User: The target is a phage tail protein from Oscillospiraceae: MEKVKSSKSAVLLNVGTAESPDYKRIGKGVTSLPISYNPKTTTETYVDEDNATTSVDSYEISSDIEQTAIKDDPIFDYVDGIRRGLKTGSDCETTAVLVDIYNMTISSGSGTGKGQKFNATVTVSDFELSGGEIAKIKYKIGFNGDPTEVTVNIANGAITVGTASETE

The starting design is an 88-residue minibinder: GKKKYKLTVMVDPLKGEDGEDYYLFTFYFFDGDILLAEYHVISKSEKKALKKVIKYLKEEYGVDKDEIEVEVEDEENAKGFDFNIDNL

In silico complex, binder last:
């Protein structure tokens, strides 16, 4: 029996632009990375049925993250930039990729897997700076709308995101 | 002695098409409290992964392994691995 270890699912956040994406993995200085799917359901009893039926209508997917402030960490710099700039609206929007690392295909020390690319909203809620303690930043990544399938590649010391292959 | 640089590591299990176990090692390279680099290395073993990242660090920063201290990010995910850089 194999237990799923933490970090089995990775969140890659685009800290670049839509035209020049720069995906970085969230994990450094993070104690947990839960992904909440928050399903919305409808329960009905149909005509001619005695028992109710529950259907799943949609999901509200998000991740609440608390991260240690680390100088020159690209994830921290991106998120702290939203906080320091008091950014709103589209300035808090980017893309993010969810990928199941366990399911990646490995060949010759390289890995390829499928990921789900979402439009994403980064909502900064708290920045805790106490005397004598390490600063922490709390934020939420909202995974908006319907995802598109992308390819995630691990090679030459890097994780990169490509477009979905037609052979999928 | 106290080393100038720190290399921290996270481990994620993977499954190869050949049915064998692989791992994704994520290394974070620090000068003090400043994060200088992040590397993602696929390997069957921590020793091979360390050799690869040390090569990257030598090529990119001119840093030798005797200047690096390795620290595990999450002891639960790293159980069964020996990240002893001196044994390379």
């Amino acid at each position: 029996m194999e237990k799923v270890k933490s970090s089995k699912s990775a969140v890659l956040l685009n800290v670049g632009t839509a035209e020049s994406p720069d995906y970085k993995r969230i994990g450094k200085g993070v104690t947990s990375l839960p992904i909440s799917y928050n399903p919305k359901t409808t329960t009905e009893t149909y005509v001619d049925e005695d028992n109710a039926t529950t259907s799943v209508d949609s999901y509200e997917i998000s991740s609440d993250i608390e991260q240690t402030a680390i100088k020159d960490d690209p994830i921290f710099d991106y998120v702290d930039g939203i906080r320091r700039g008091l950014k709103t609206g589209s300035d808090c929007e980017t893309t993010a990729v969810l990928v199941d690392i366990y399911n990646m295909t490995i060949s010759s020390g390289s890995g390829t897997g499928k990921g789900q690319k979402f439009n994403a909203t980064v909502t900064v809620s708290d920045f805790e700076l106490s005397g004598g303690e390490i600063a922490k930043i709390k934020y939420k990544i909202g995974f908006n709308g319907d995802p598109t399938e992308v390819t995630v590649n691990i090679a030459n010391g890097a994780i990169t995101v490509g477009t979905a292959s037609e052979t999928e | 002695g106290k080393k100038k640089y720190k290399l921290t590591v996270m481990v994620d299990p993977l499954k190869g098409e050949d049915g064998e176990d692989y791992y994704l090692f994520t290394f974070y390279f620090f000068d003090g409290d400043i994060l200088l680099a992040e590397y993602h290395v696929i390997s069957k073993s921590e020793k091979k992964a360390l050799k690869k990242v040390i090569k990257y660090l030598k090529e990119e920063y001119g840093v030798d392994k005797d200047e690096i201290e390795v620290e595990v990010e999450d002891e639960e995910n790293a159980k069964g691995f020996d990240f002893n850089i001196d044994n390379l």

Where does it sit?

Advisor: The binder's second and third strands lie across target Arg25 and Lys28. The third also forms backbone hydrogen bonds with target Lys71 and Gly157, while nearby nonpolar side chains cover target Ile101, Ile106 and Ile154. All structures and effects here are computed, with outcomes judged at the modelled interface, and none is measured.

User: The first trial is Leu35→Tyr, in the third strand. The leucine touches target Asp73 and bonds through its backbone to Lys71. What happens?

Advisor: Predicted affinity increases. Tyr35 keeps both contacts and also reaches target Lys28, Asp72 and Pro74, so its broad ring probably covers this patch better. This becomes the best design so far.

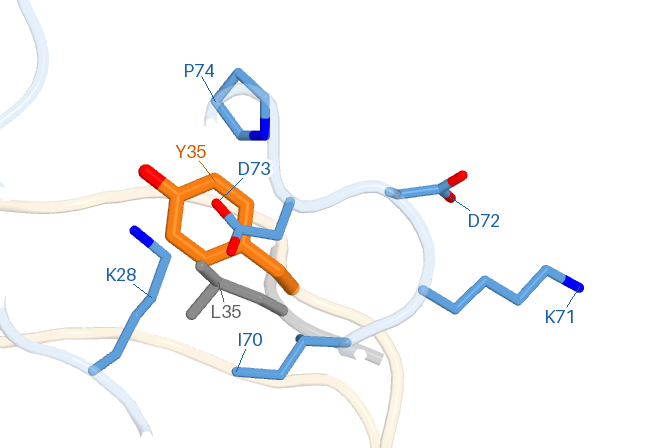
Leu35→Tyr beside target Lys28 and Lys71 to Pro74, with the old side chain gray, the new one orange and target residues blue. In every panel, a dashed line is a polar contact in that particular model; the text follows the consensus of the predictions, so the two can differ.

User: What about Asp33→Ala, in a loop that only grazes target Ile70 and Lys71?

Advisor: Predicted binding is about the same. Alanine is just as peripheral, suggesting that the charge contributes little. Asp33 stays.

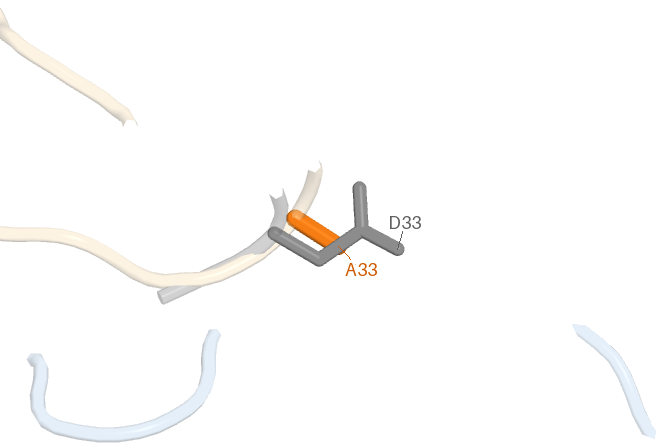
Asp33→Ala, with no target residue close enough to draw.

User: Binder Glu17, in a loop, hydrogen-bonds to target Thr105. How does Glu17→Leu fare?

Advisor: Predicted affinity is lower, so Glu17 stays. Leucine loses that bond, although its backbone finds one with target Met104. This loop position may prefer a polar side chain.

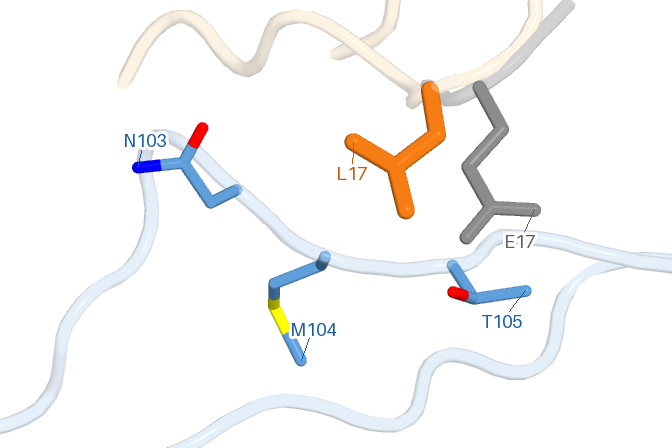
Glu17→Leu near target Asn103, Met104 and Thr105.

User: Asp12, in the first strand, forms a salt bridge with target Arg25 and touches Ile101. What does Asp12→Glu do?

Advisor: Predicted affinity is essentially unchanged. The longer acid loses Ile101 but preserves the salt bridge, which may explain the tolerance. Asp12 is retained.

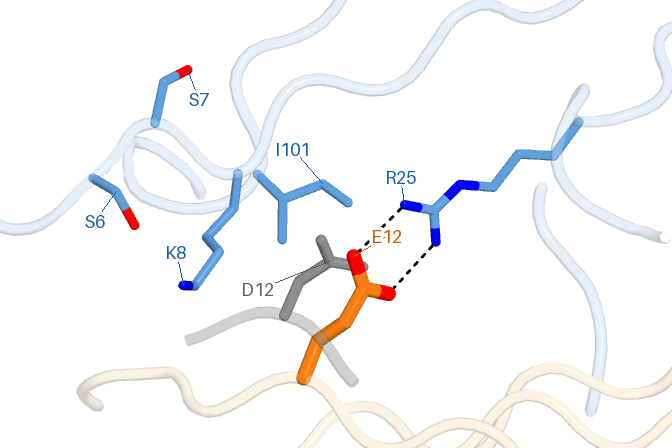
Asp12→Glu near target Lys8, Arg25 and Ile101.

User: And Gly16→Tyr, where the loop just brushes target Ile106?

Advisor: It is predicted to impair binding severely. The binder shifts on the target, and tyrosine finds no lasting contact. The loop may need a backbone shape that glycine adopts more easily, so Gly16 stays.

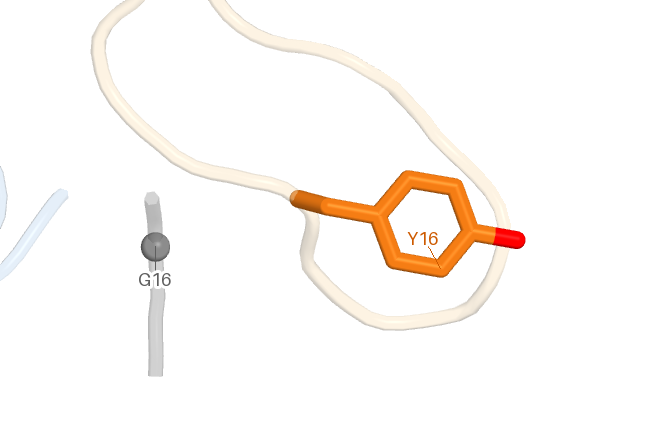
Gly16→Tyr, with no target residue within drawing distance.

User: Next come Val11→Ala, Leu24→Met and Tyr28→Arg together. Val11 has no stable target contact, and Leu24 touches target Ile154. Tyr28 lies against target Gly27 and Lys28 and hydrogen-bonds to the Arg25 backbone.

Advisor: Predicted binding is much weaker, and none is kept. Ala11 stays clear of the target, Met24 adds Ile101, and Arg28 retains only target Lys28. Replacing a ring with a positive charge beside that lysine is a plausible cause, but the substitutions cannot be separated.

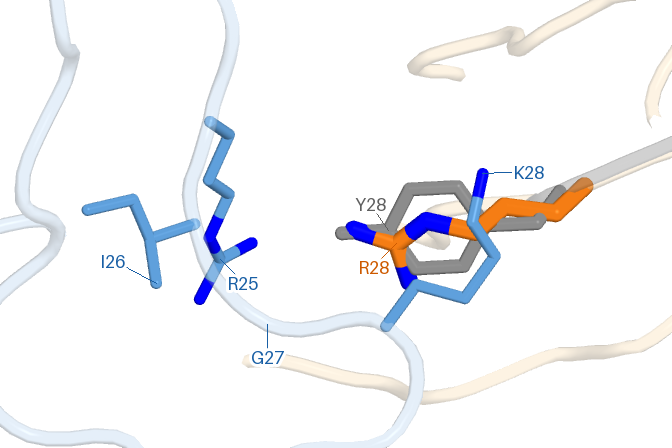
Tyr28→Arg beside target Arg25, Gly27 and Lys28.

User: What about Val11→Ile, Asp12→Asn and Glu17→Asp? The valine is off the interface, while the acids engage target Arg25 and Thr105, respectively.

Advisor: Predicted affinity holds level, and the best design so far stands. Ile11 remains off the interface, and Asp17 still touches Thr105. Asn12 hydrogen-bonds to target Arg25 and the Lys8 backbone, which may make up for the lost salt bridge.

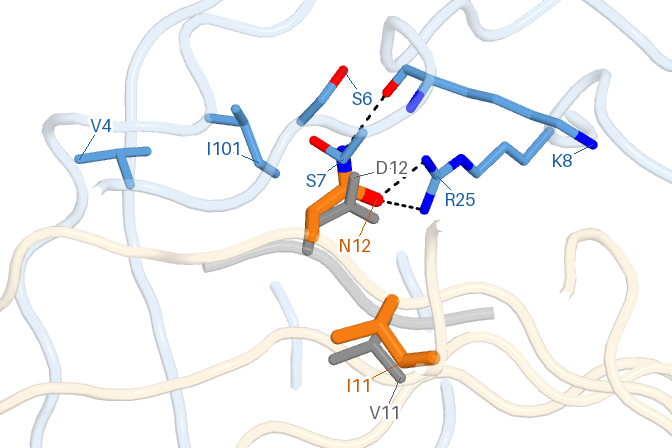
Asp12→Asn and Val11→Ile, with target Lys8, Arg25 and Ile101 drawn.

User: How does Tyr28→Trp do, replacing the second-strand ring that meets target Arg25, Gly27 and Lys28?

Advisor: Predicted affinity is higher, and Trp28 is carried forward. It gives up the hydrogen bond to Arg25 but still covers Gly27 and Lys28. Glycine leaves the backbone exposed, so a larger flat ring may fit well there. Elsewhere, binder Asp74 gains a salt bridge with target Lys8.

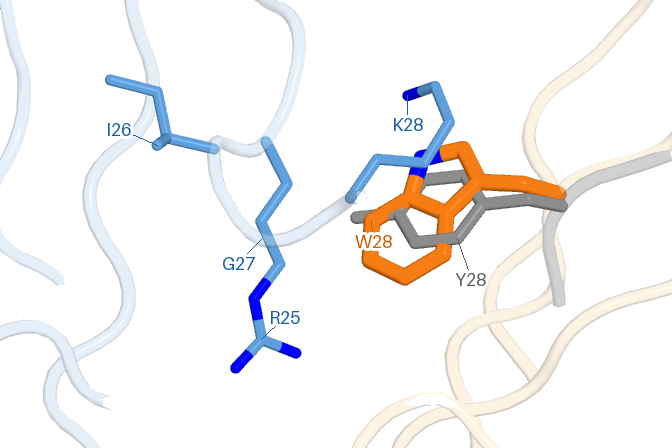
Tyr28→Trp beside target Arg25, Gly27 and Lys28.

User: Binder Tyr35 spans target Lys28 and Lys71 to Pro74. What comes of Tyr35→His?

Advisor: Predicted affinity decreases, so Tyr35 stays. Histidine holds Lys28, Asp73 and the backbone bond to Lys71, but loses Asp72 and Pro74. Its ring seems too small for the patch.

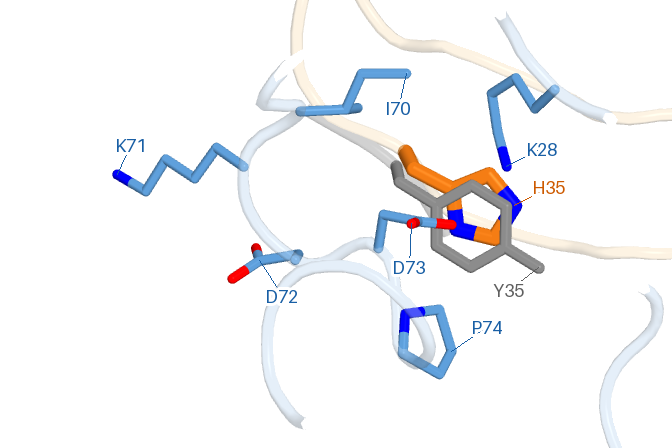
Tyr35→His beside target Lys28 and Lys71 to Pro74.

User: Its neighbour Ile34 rests against target Lys71 and Asp72. What about Ile34→Ser?

Advisor: Predicted binding hardly changes. Serine only skims those residues, so bulk here appears to matter little. Ile34 remains.

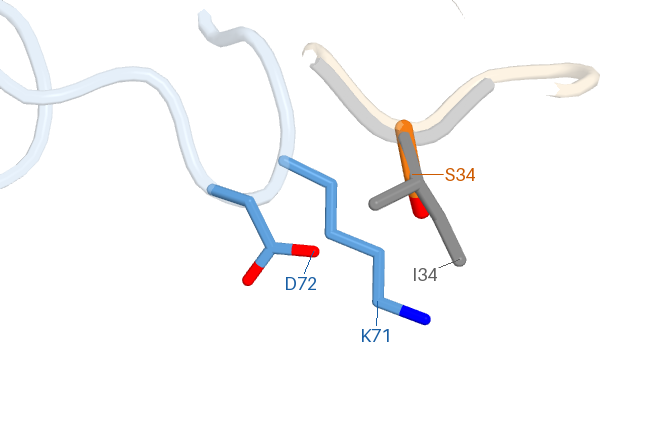
Ile34→Ser beside target Lys71 and Asp72.

User: And Tyr35→Glu, at the ring lying between target Lys28 and Asp73?

Advisor: Predicted affinity is far lower, and Tyr35 stays. Glutamate forms a salt bridge with Lys28 but sits close to the negative Asp73, and it loses Asp72, Pro74 and the Lys71 backbone bond. Repulsion and lost coverage probably outweigh the new pairing.

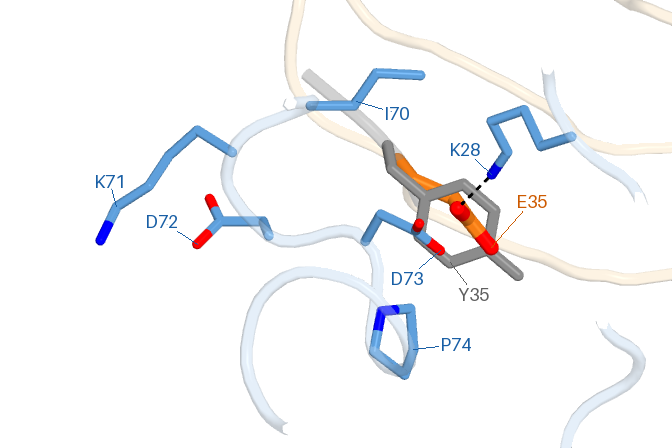
Tyr35→Glu among target Lys28, Lys71, Asp72, Asp73 and Pro74.

User: Now take Lys15→Met, Tyr22→Lys and Asn77→Asp, all in loops. Lys15 touches target Tyr102 and shares a backbone bond with it, Tyr22 meets Ile106, and Asn77 grazes Ser6 and Lys8.

Advisor: The set is predicted to impair binding greatly and is dropped. Met15 and Lys22 keep the same partners, while Asp77 takes over binder Asp74's salt bridge with target Lys8. The contacts do not explain so large a loss.

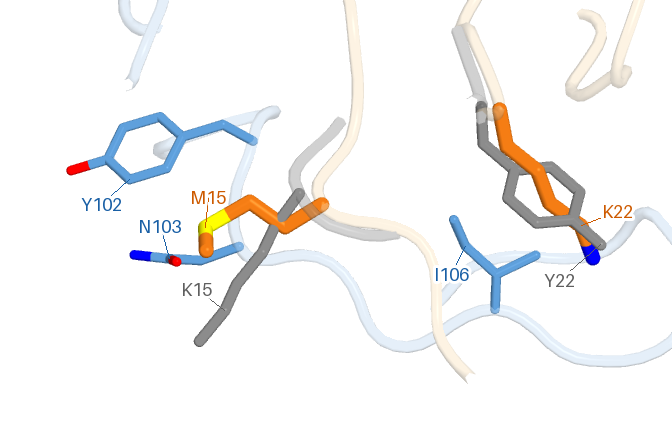
Lys15→Met and Tyr22→Lys near target Tyr102, Asn103 and Ile106.

User: What of Trp28→Tyr, Glu46→Asp and Tyr56→Leu? Trp28 covers target Gly27 and Lys28. In the helix, Glu46 is off the interface, while Tyr56 touches target Asn156 and Gly157 and hydrogen-bonds to the glycine's backbone.

Advisor: Predicted binding is weaker, so none is adopted. Tyr28 touches only Lys28, and neither Asp46 nor Leu56 holds a target contact. Undoing the tryptophan's earlier gain probably contributes, and losing Tyr56 may too.

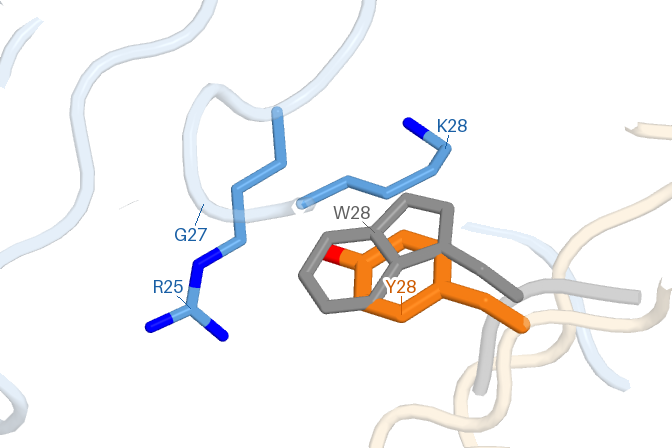
Trp28→Tyr beside target Arg25, Gly27 and Lys28.

User: How about Thr8→Ser, Phe30→Leu and His40→Phe, all in strands? Thr8 has no regular target contact, and Phe30 touches target Lys28 and Ile70. His40 meets target Arg25, Ala158 and Ile159, with a backbone bond to Gly157.

Advisor: Together they are predicted to improve binding, giving a new best design so far. Ser8 hydrogen-bonds to Lys28, Leu30 keeps Lys28 but loses Ile70, and Phe40 preserves the histidine's contacts while also resting against Gly157. Binder Glu71 and Glu73 gain salt bridges with Lys28. Better pairing around that lysine or a less polar ring at 40 could be responsible, but no substitution is isolated.

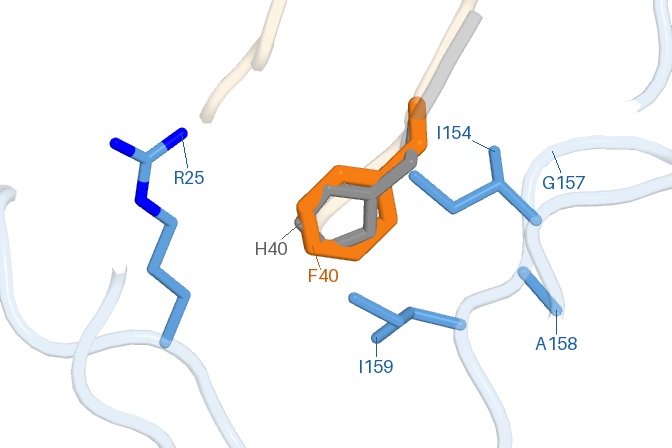
His40→Phe among target Arg25, Ile154, Gly157, Ala158 and Ile159.

User: Consider Ile34→Glu, Glu38→Asn and Ile42→His, in the third strand. Ile34 touches target Lys71 and Asp72, Glu38 hydrogen-bonds to the Arg25 backbone, and Ile42 meets Ile106 and Ile154.

Advisor: Predicted affinity is lower, and the set is discarded. Glu34 pairs with Lys71 but approaches the like-charged Asp72, and Asn38 loses the Arg25 bond. His42 keeps Ile106 but trades Ile154 for Ser110 and Gly111. Any of these could be costly.

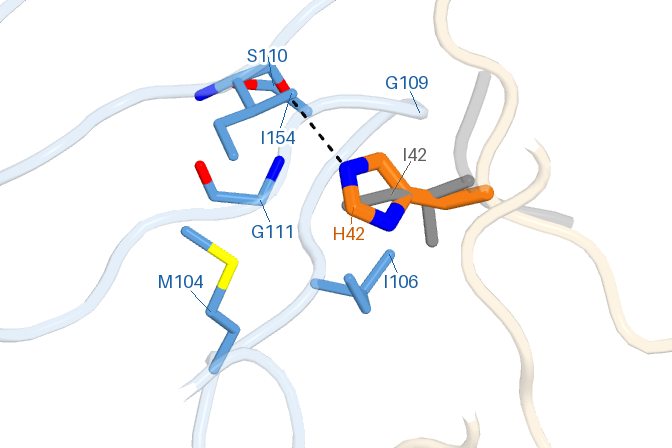
Ile42→His among target Ile106, Ser110, Gly111 and Ile154.

User: Which design is best overall?

Advisor: The one carrying Thr8→Ser, Tyr28→Trp, Phe30→Leu, Leu35→Tyr and His40→Phe. Its predicted binding is much stronger than the starting design's, and its modelled interface is confident.

Its sequence is: GKKKYKLSVMVDPLKGEDGEDYYLFTFWFLDGDIYLAEYFVISKSEKKALKKVIKYLKEEYGVDKDEIEVEVEDEENAKGFDFNIDNL

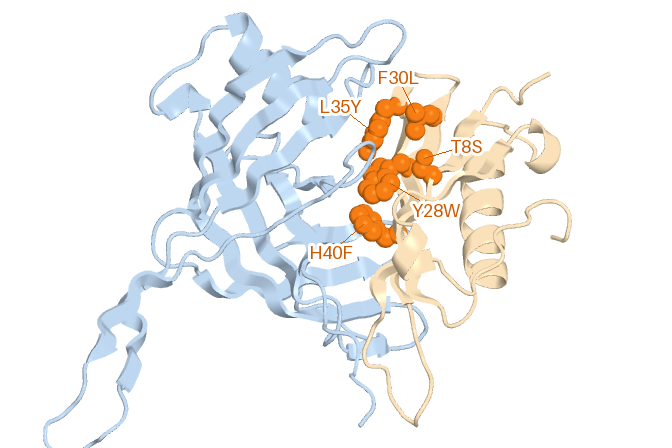
The final complex, with the target pale blue, the binder pale orange and side chains that differ from the start as orange spheres.

User: So what does this target want from a binder?

Advisor: The predictions most clearly favor large aromatic side chains at binder positions 28 and 35: tryptophan over target Gly27 and Lys28, and tyrosine along target Lys71 to Pro74. Ser8, Leu30 and Phe40 are favored as a group.

The best model also keeps nonpolar Leu14, Leu24 and Ile42 against the target's isoleucines, and backbone bonds to target Lys71 and Gly157, though their separate worth is untested. Position 12 accepts an acid facing target Arg25, or asparagine in the combination tried. Position 17 seems to prefer a polar residue, while 33 and 34 tolerate small ones.

The predictions argue against tyrosine in place of Gly16, and against a smaller ring or an acid at 35. Arginine at 28 and histidine at 42 are suspect only from combined trials. A new salt bridge is not enough for a predicted gain, especially where the target has a like charge next door.